Client: My target is a cupin from Chloroflexota. What chemical problem does its site pose for a minibinder?

Consultant: It is made of loops that mix prolines and other nonpolar groups with charges of both signs. A binder must cover the greasy parts without stranding the charged ones. All structures and outcomes here are computed, not measured.

Client: The target sequence is: MVKIIKSAELELRPGGTVRFEGEAHGSGASFFHVRDIAGTGAARHVHPYPETWLVLAGRVRFTVGGQDSEAGPGDIVVAPAAVPHQFVSLGPAVLEMVCIHPSPRIVQEDLASGE

The starting binder is: KMNDEEIIKYLREIIKNLDYESLKEAIEALKELVEKIPDDDPYRGYAEIILEKYEKKAKKMDNEKLKKEFKKKLEDLLDWIEEHLEKGGGGGDV

In silico complex, binder last:
Amino acid sequence: MVKIIKSAELELRPGGTVRFEGEAHGSGASFFHVRDIAGTGAARHVHPYPETWLVLAGRVRFTVGGQDSEAGPGDIVVAPAAVPHQFVSLGPAVLEMVCIHPSPRIVQEDLASGE
Amino acid sequence: KMNDEEIIKYLREIIKNLDYESLKEAIEALKELVEKIPDDDPYRGYAEIILEKYEKKAKKMDNEKLKKEFKKKLEDLLDWIEEHLEKGGGGGDV
Repeated sequence: MVKIIKSAELELRPGGTVRFEGEAHGSGASFFHVRDIAGTGAARHVHPYPETWLVLAGRVRFTVGGQDSEAGPGDIVVAPAAVPHQFVSLGPAVLEMVCIHPSPRIVQEDLASGE
Repeated sequence: KMNDEEIIKYLREIIKNLDYESLKEAIEALKELVEKIPDDDPYRGYAEIILEKYEKKAKKMDNEKLKKEFKKKLEDLLDWIEEHLEKGGGGGDV
């Protein structure tokens, strides 16, 4: 049986980031479809699995394991398992990217700066 | 000396009513269980980060919001450990 889920039903706020947690939908993977305006993003956190980011539009500045860099459309970033990371949308275009979690549940620990 | 199953059961009881002293005891007991996770399992590094974070915060544990957050994270860690250590300890003989 095919399942069709309208992404608007999973928006964290209207027109914003979509959160898909695969366990609720019979999928073995989870993801965020990020839609972040300049200066917004994800604070420092960590997962017990690698996270893969596919940038679709805009530009992102990120830190992974203390290494700072930037990515733009078509770039793929891999944050290794158990390695803290964070990112921010650079603008002016809205950052669109898919953050893929190879897990039916999103497992995350939020960290303070410097943790 | 308690075996892993006994340690897990004990931890679930003391996590219910966390204070500074029981938190220290819970973290130390959990560290022993985490050390049994294989080095190449990504969950070991993840669990170590969580325990280190809350050990630092636990020394000043008097915030009910932080205590609730911590209890939840310790329970989540313990759930994972129980599920995966039972596989290794199950002994699957006839």

Where do they meet?

Consultant: Mostly along binder helix 3. Its Y46 lies against target V46, H47, P48, V107 and E109, while binder K53, Y54 and, from helix 4, K73 make polar contacts with target E109. Each variant adds binder substitutions to the best design so far and is compared with it.

Client: What about I49→L, K53→A, Y54→M and K73→R?

Consultant: That variant is predicted to bind far worse, with no reliable placement on the target. It alters all three polar partners of target E109, a plausible cause, though no single substitution can be blamed.

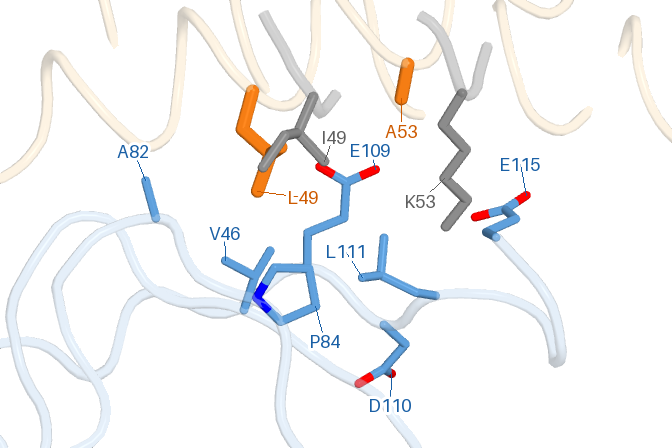
I49→L and K53→A near target V46, P84 and E109, with old side chains gray, new ones orange and target residues blue. Throughout, dashed lines are the polar contacts of just the one model drawn; a bond that most other predictions lack is treated as absent in the text.

Client: And I49→L with I50→L?

Consultant: Predicted binding is far worse, and the docking is uncertain. In helix 3, I49 rests on target V46 and P84, and I50 on target E109. Leucine is just as greasy but branches differently, so shape may matter at one or both.

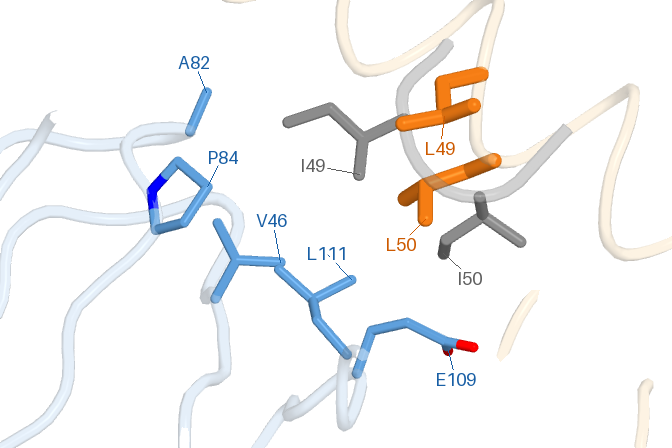
I49→L and I50→L near target V46, P84 and E109.

Client: What happens with G45→S and E83→W?

Consultant: This pair is predicted to bind better, and both carry forward. Position 45 only grazes target A82 either way. In helix 4, E83 has no lasting contact, whereas tryptophan covers target G28, P102, S103 and P104, probably the main gain, since a broad ring suits prolines. Binder D76 also gains a salt bridge to target R105, though a few helix 3 contacts lapse.

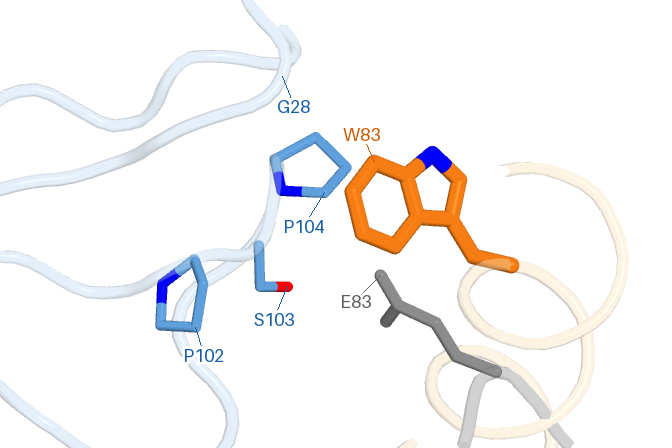
E83→W by target G28, P102, S103 and P104, with the old binder laid onto the new pose.

Client: P42→S with Y46→F?

Consultant: The model predicts far worse binding and cannot settle on an arrangement. Binder P42 loses the ring that meets target A81, and Y46 loses its hydroxyl. Either could matter.

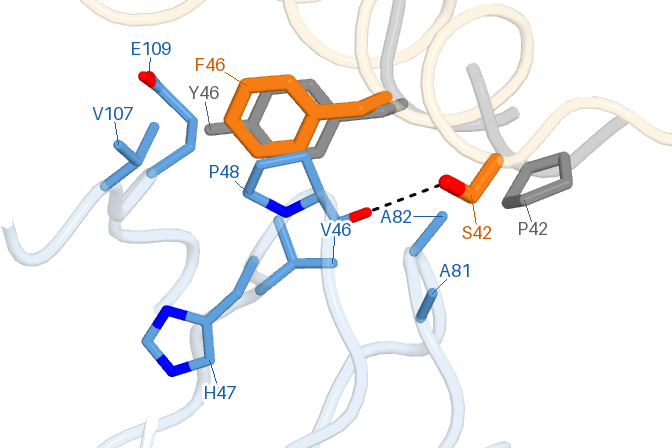
Y46→F and P42→S near target V46, H47, P48 and A81.

Client: How does W80→F fare?

Consultant: It is predicted to bind better and is kept. The smaller helix 4 ring still meets target P48, Y49 and S103 but gives up P102, while binder I50 regains target E109. Perhaps less bulk lets the helices seat more comfortably.

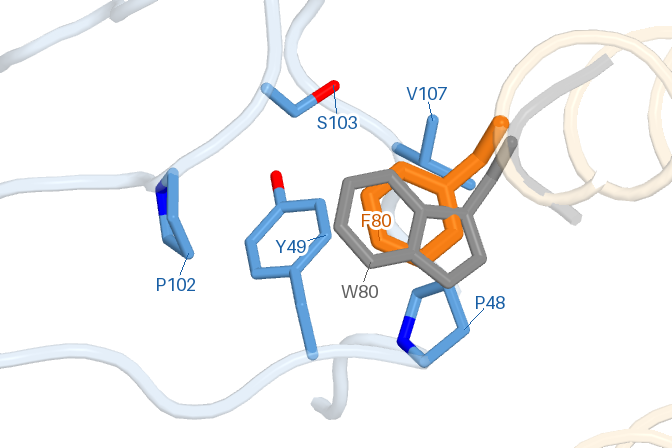
W80→F beside target P48, Y49, P102 and S103.

Client: What about Y46→Q?

Consultant: Far worse binding is predicted, without a trustworthy pose. Tyrosine spans target V46, H47, P48 and E109, and a flexible amide probably cannot replace that flat surface.

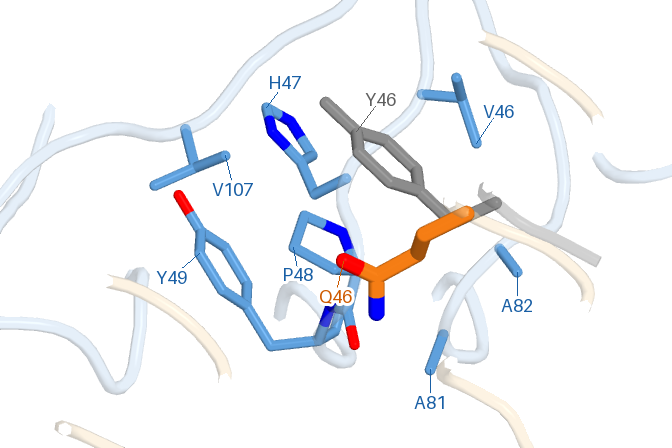
Y46→Q near target V46, H47 and P48, with the variant laid onto the earlier design's pose.

Client: And Y54→K?

Consultant: It is predicted to bind far worse, and its placement is unclear. By now Y54 only brushes target E109, so the contacts don't explain the loss.

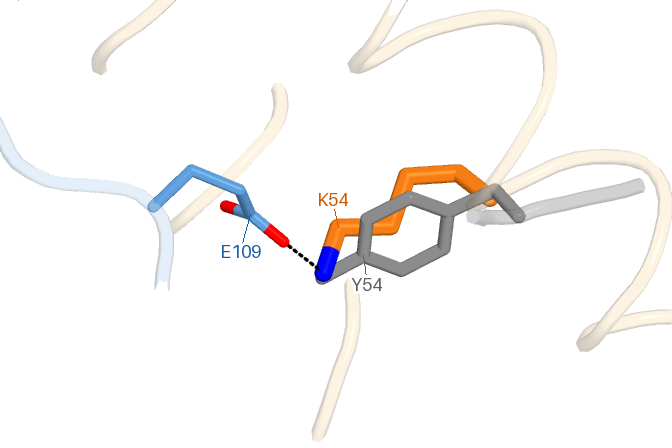
Y54→K near target E109.

Client: P42→S together with K73→L?

Consultant: Predicted binding is worse. S42 only skims the target around A81. L73 still touches target E109 but cannot form lysine's salt bridge to it or its hydrogen bond to the target Q108 backbone, a likely cost.

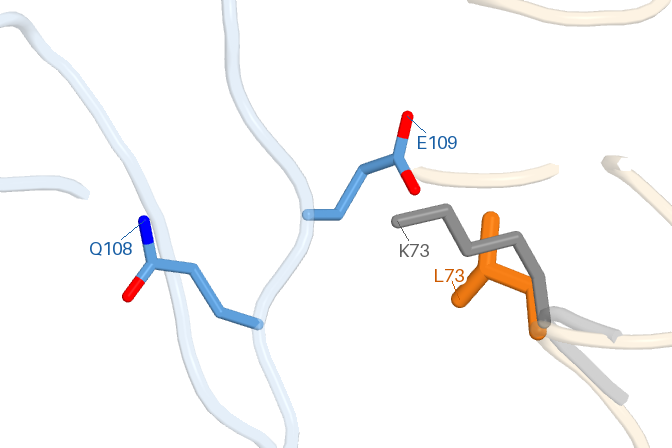
K73→L beside target Q108 and E109.

Client: What of L18→I, K53→H, D76→S and W83→Y?

Consultant: Together they are predicted to bind far worse. H53 trades the salt bridge to target E109 for a hydrogen bond and loses the target D110 backbone. S76 drops the bridge to target R105, and Y83 keeps target P104 but not G28. Position 18, in helix 1, stays off the interface. The losses may add up.

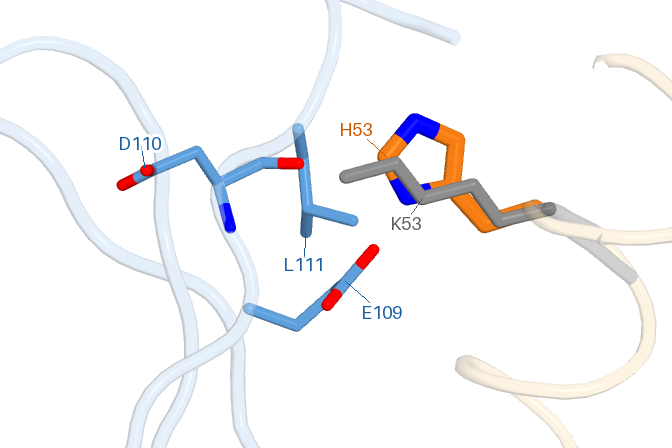
K53→H near target E109, D110 and L111.

Client: I49→W, L77→I, D79→E and F80→L?

Consultant: This variant is predicted to bind far worse, with no dependable docking. It enlarges the side chain facing target V46, reshapes two lying on target P48, and lengthens an acid paired with target R105. Their effects can't be separated.

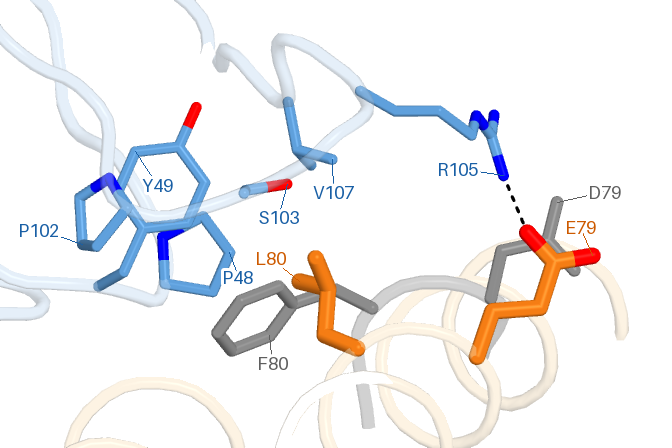
F80→L and D79→E near target P48, Y49, S103 and R105.

Client: How about Y43→M with I50→N?

Consultant: The prediction is far worse binding, in no well-defined position. Binder Y43 lightly touches target P48, and I50 leans on target E109. Asparagine removes nonpolar surface and favors helices less, which may contribute.

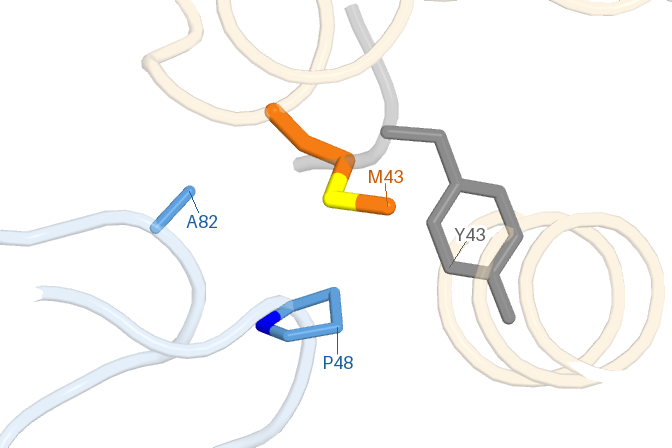
Y43→M near target P48 and A82.

Client: Y43→M, K53→E, L77→F and D79→N?

Consultant: They are predicted to bind far worse, leaving the pose unresolved. E53 would put an acid by target E109, and N79 removes a charge paired with target R105. Both look unfavorable, but neither is isolated.

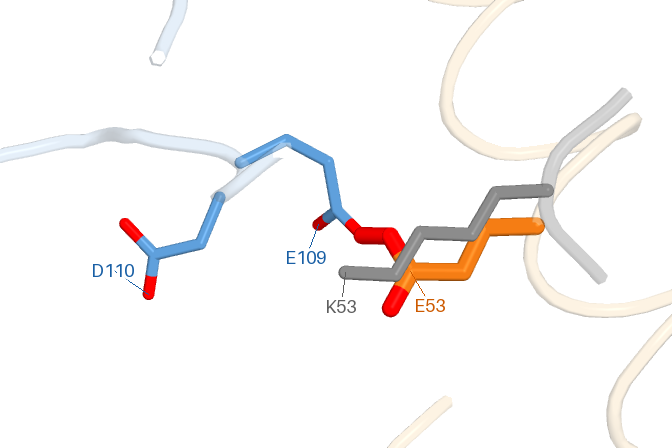
K53→E near target E109 and D110.

Client: And L18→I, I50→L, K53→N and K57→F?

Consultant: This set is predicted to bind better, so all four stay. N53 replaces the salt bridge to target E109 with a hydrogen bond and keeps the bond to the target D110 backbone, so a neutral amide can serve here. L50 still rests on target E109, F57 newly brushes it, and I18 remains away from the target. Credit belongs to the group.

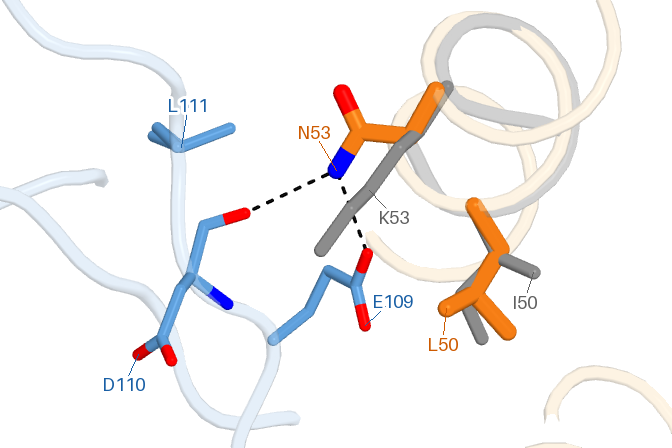
K53→N and I50→L near target E109, D110 and L111.

Client: What about Y54→K with L77→F?

Consultant: Binding is predicted to be far worse. K54 gains a salt bridge to target E109, but F77 loses leucine's contact with target P48, and binder K73 nestles less closely against target E109. An added charge pair guarantees nothing.

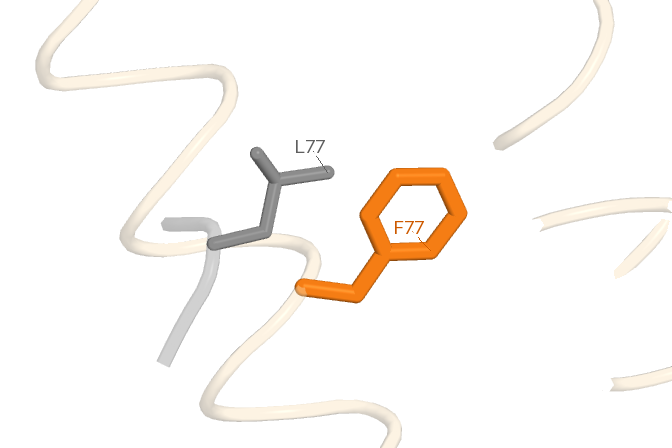
L77→F with the old binder laid onto the new pose and no target residue close enough to draw.

Client: G88→Y?

Consultant: It is predicted to bind about the same and isn't kept. Neither residue at this end of helix 4 holds any contact with the target.

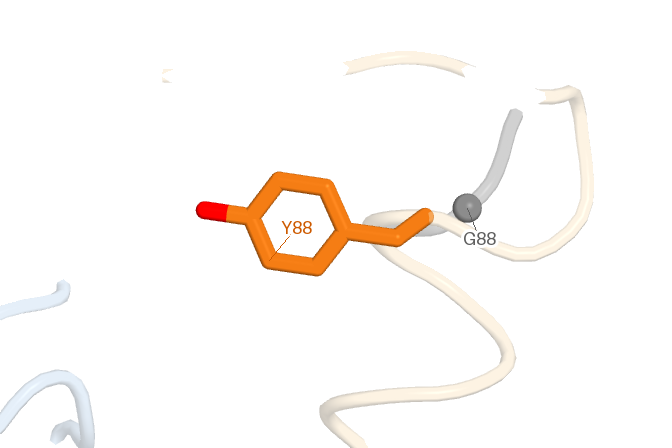
G88→Y, with no target residue close enough to draw.

Client: And K73→R alone?

Consultant: That is predicted to bind worse. Arginine retains the salt bridge to target E109 but loses the snug contact with it and the hydrogen bond to the target Q108 backbone. Lysine's shape seems to matter as well as its charge.

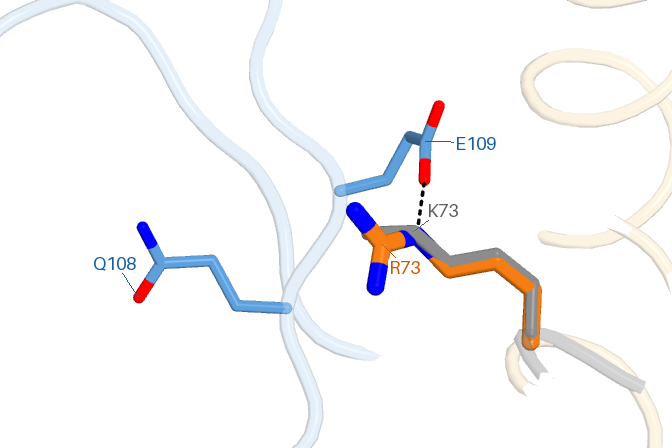
K73→R beside target Q108 and E109.

Client: E28→K with L77→F?

Consultant: The model expects far worse binding and finds no convincing fit. Binder E28, in helix 2, is off the interface, while L77 sits on target P48. Every variant with F77 fares poorly, hinting that the ring is too bulky, though it never appears alone.

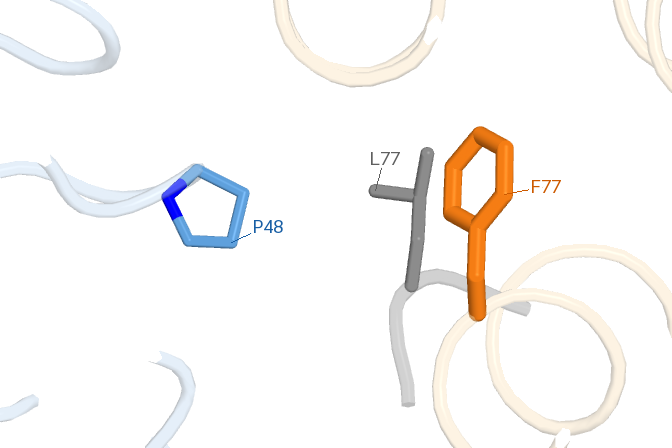
L77→F near target P48.

Client: What does K72→P do?

Consultant: It is predicted to bind far worse, with no clear pose. It removes a positive charge near target R105, but proline probably disrupts helix 4 right beside binder K73.

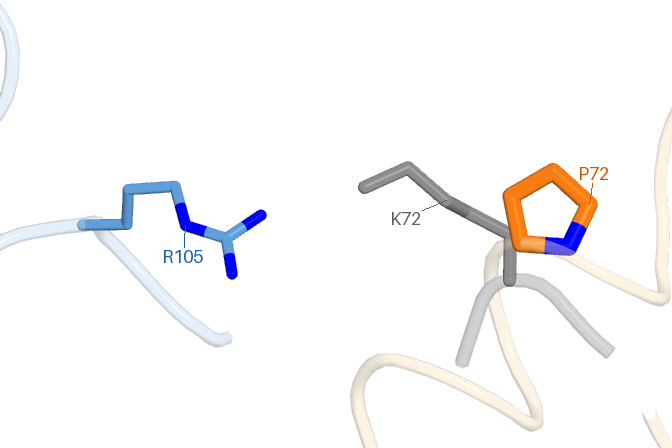
K72→P near target R105, with the variant laid onto the earlier design's pose.

Client: D41→S, Y46→F, E52→D and K56→R?

Consultant: Worse binding is predicted. F46 keeps tyrosine's contacts and adds target V107 and Q108, R56 preserves a salt bridge to target E115, and S41, in a loop, stays clear. D52 brings an acid near target E115, so repulsion or the missing hydroxyl at 46 may be responsible.

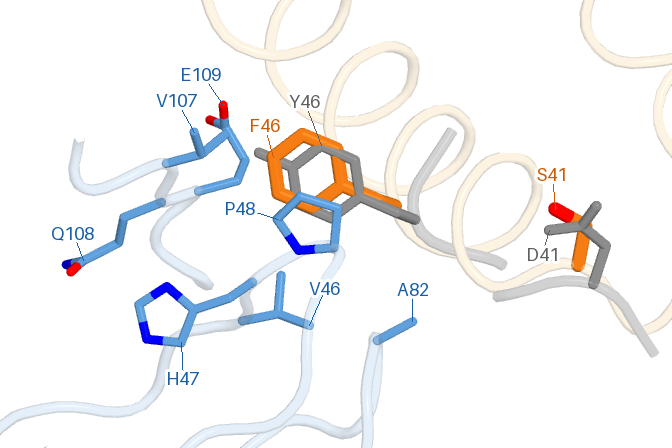
Y46→F and D41→S, with target V46, H47, P48, V107 and E109.

Client: Which design comes out best overall?

Consultant: The one carrying L18→I, G45→S, I50→L, K53→N, K57→F, W80→F and E83→W. It is predicted to bind far better than the start, with a confidently modelled interface.

Its sequence is: KMNDEEIIKYLREIIKNIDYESLKEAIEALKELVEKIPDDDPYRSYAEILLENYEKFAKKMDNEKLKKEFKKKLEDLLDFIEWHLEKGGGGGDV

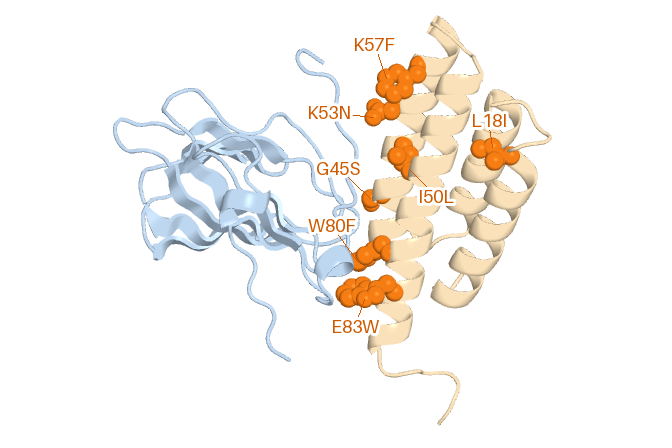
The final complex, with the target pale blue, the binder pale orange and side chains that differ from the start as orange spheres.

Client: So what does this target want?

Consultant: The predictions favor nonpolar cover for its proline-rich loops: binder Y46, L77 and F80 around target P48, I49 on target V46, and W83 across target P102 to P104. Around target E109, they favor binder L50 for close contact, with N53 and K73 also hydrogen-bonding to the nearby backbone. Binder D76 and D79 pair with target R105, and K56 with target E115.

They disfavor glutamine at binder position 46, lysine at 54, proline at 72 and arginine at 73. Less certainly, since these come in combinations, they argue against phenylalanine at 77 and acids facing target E109 or E115.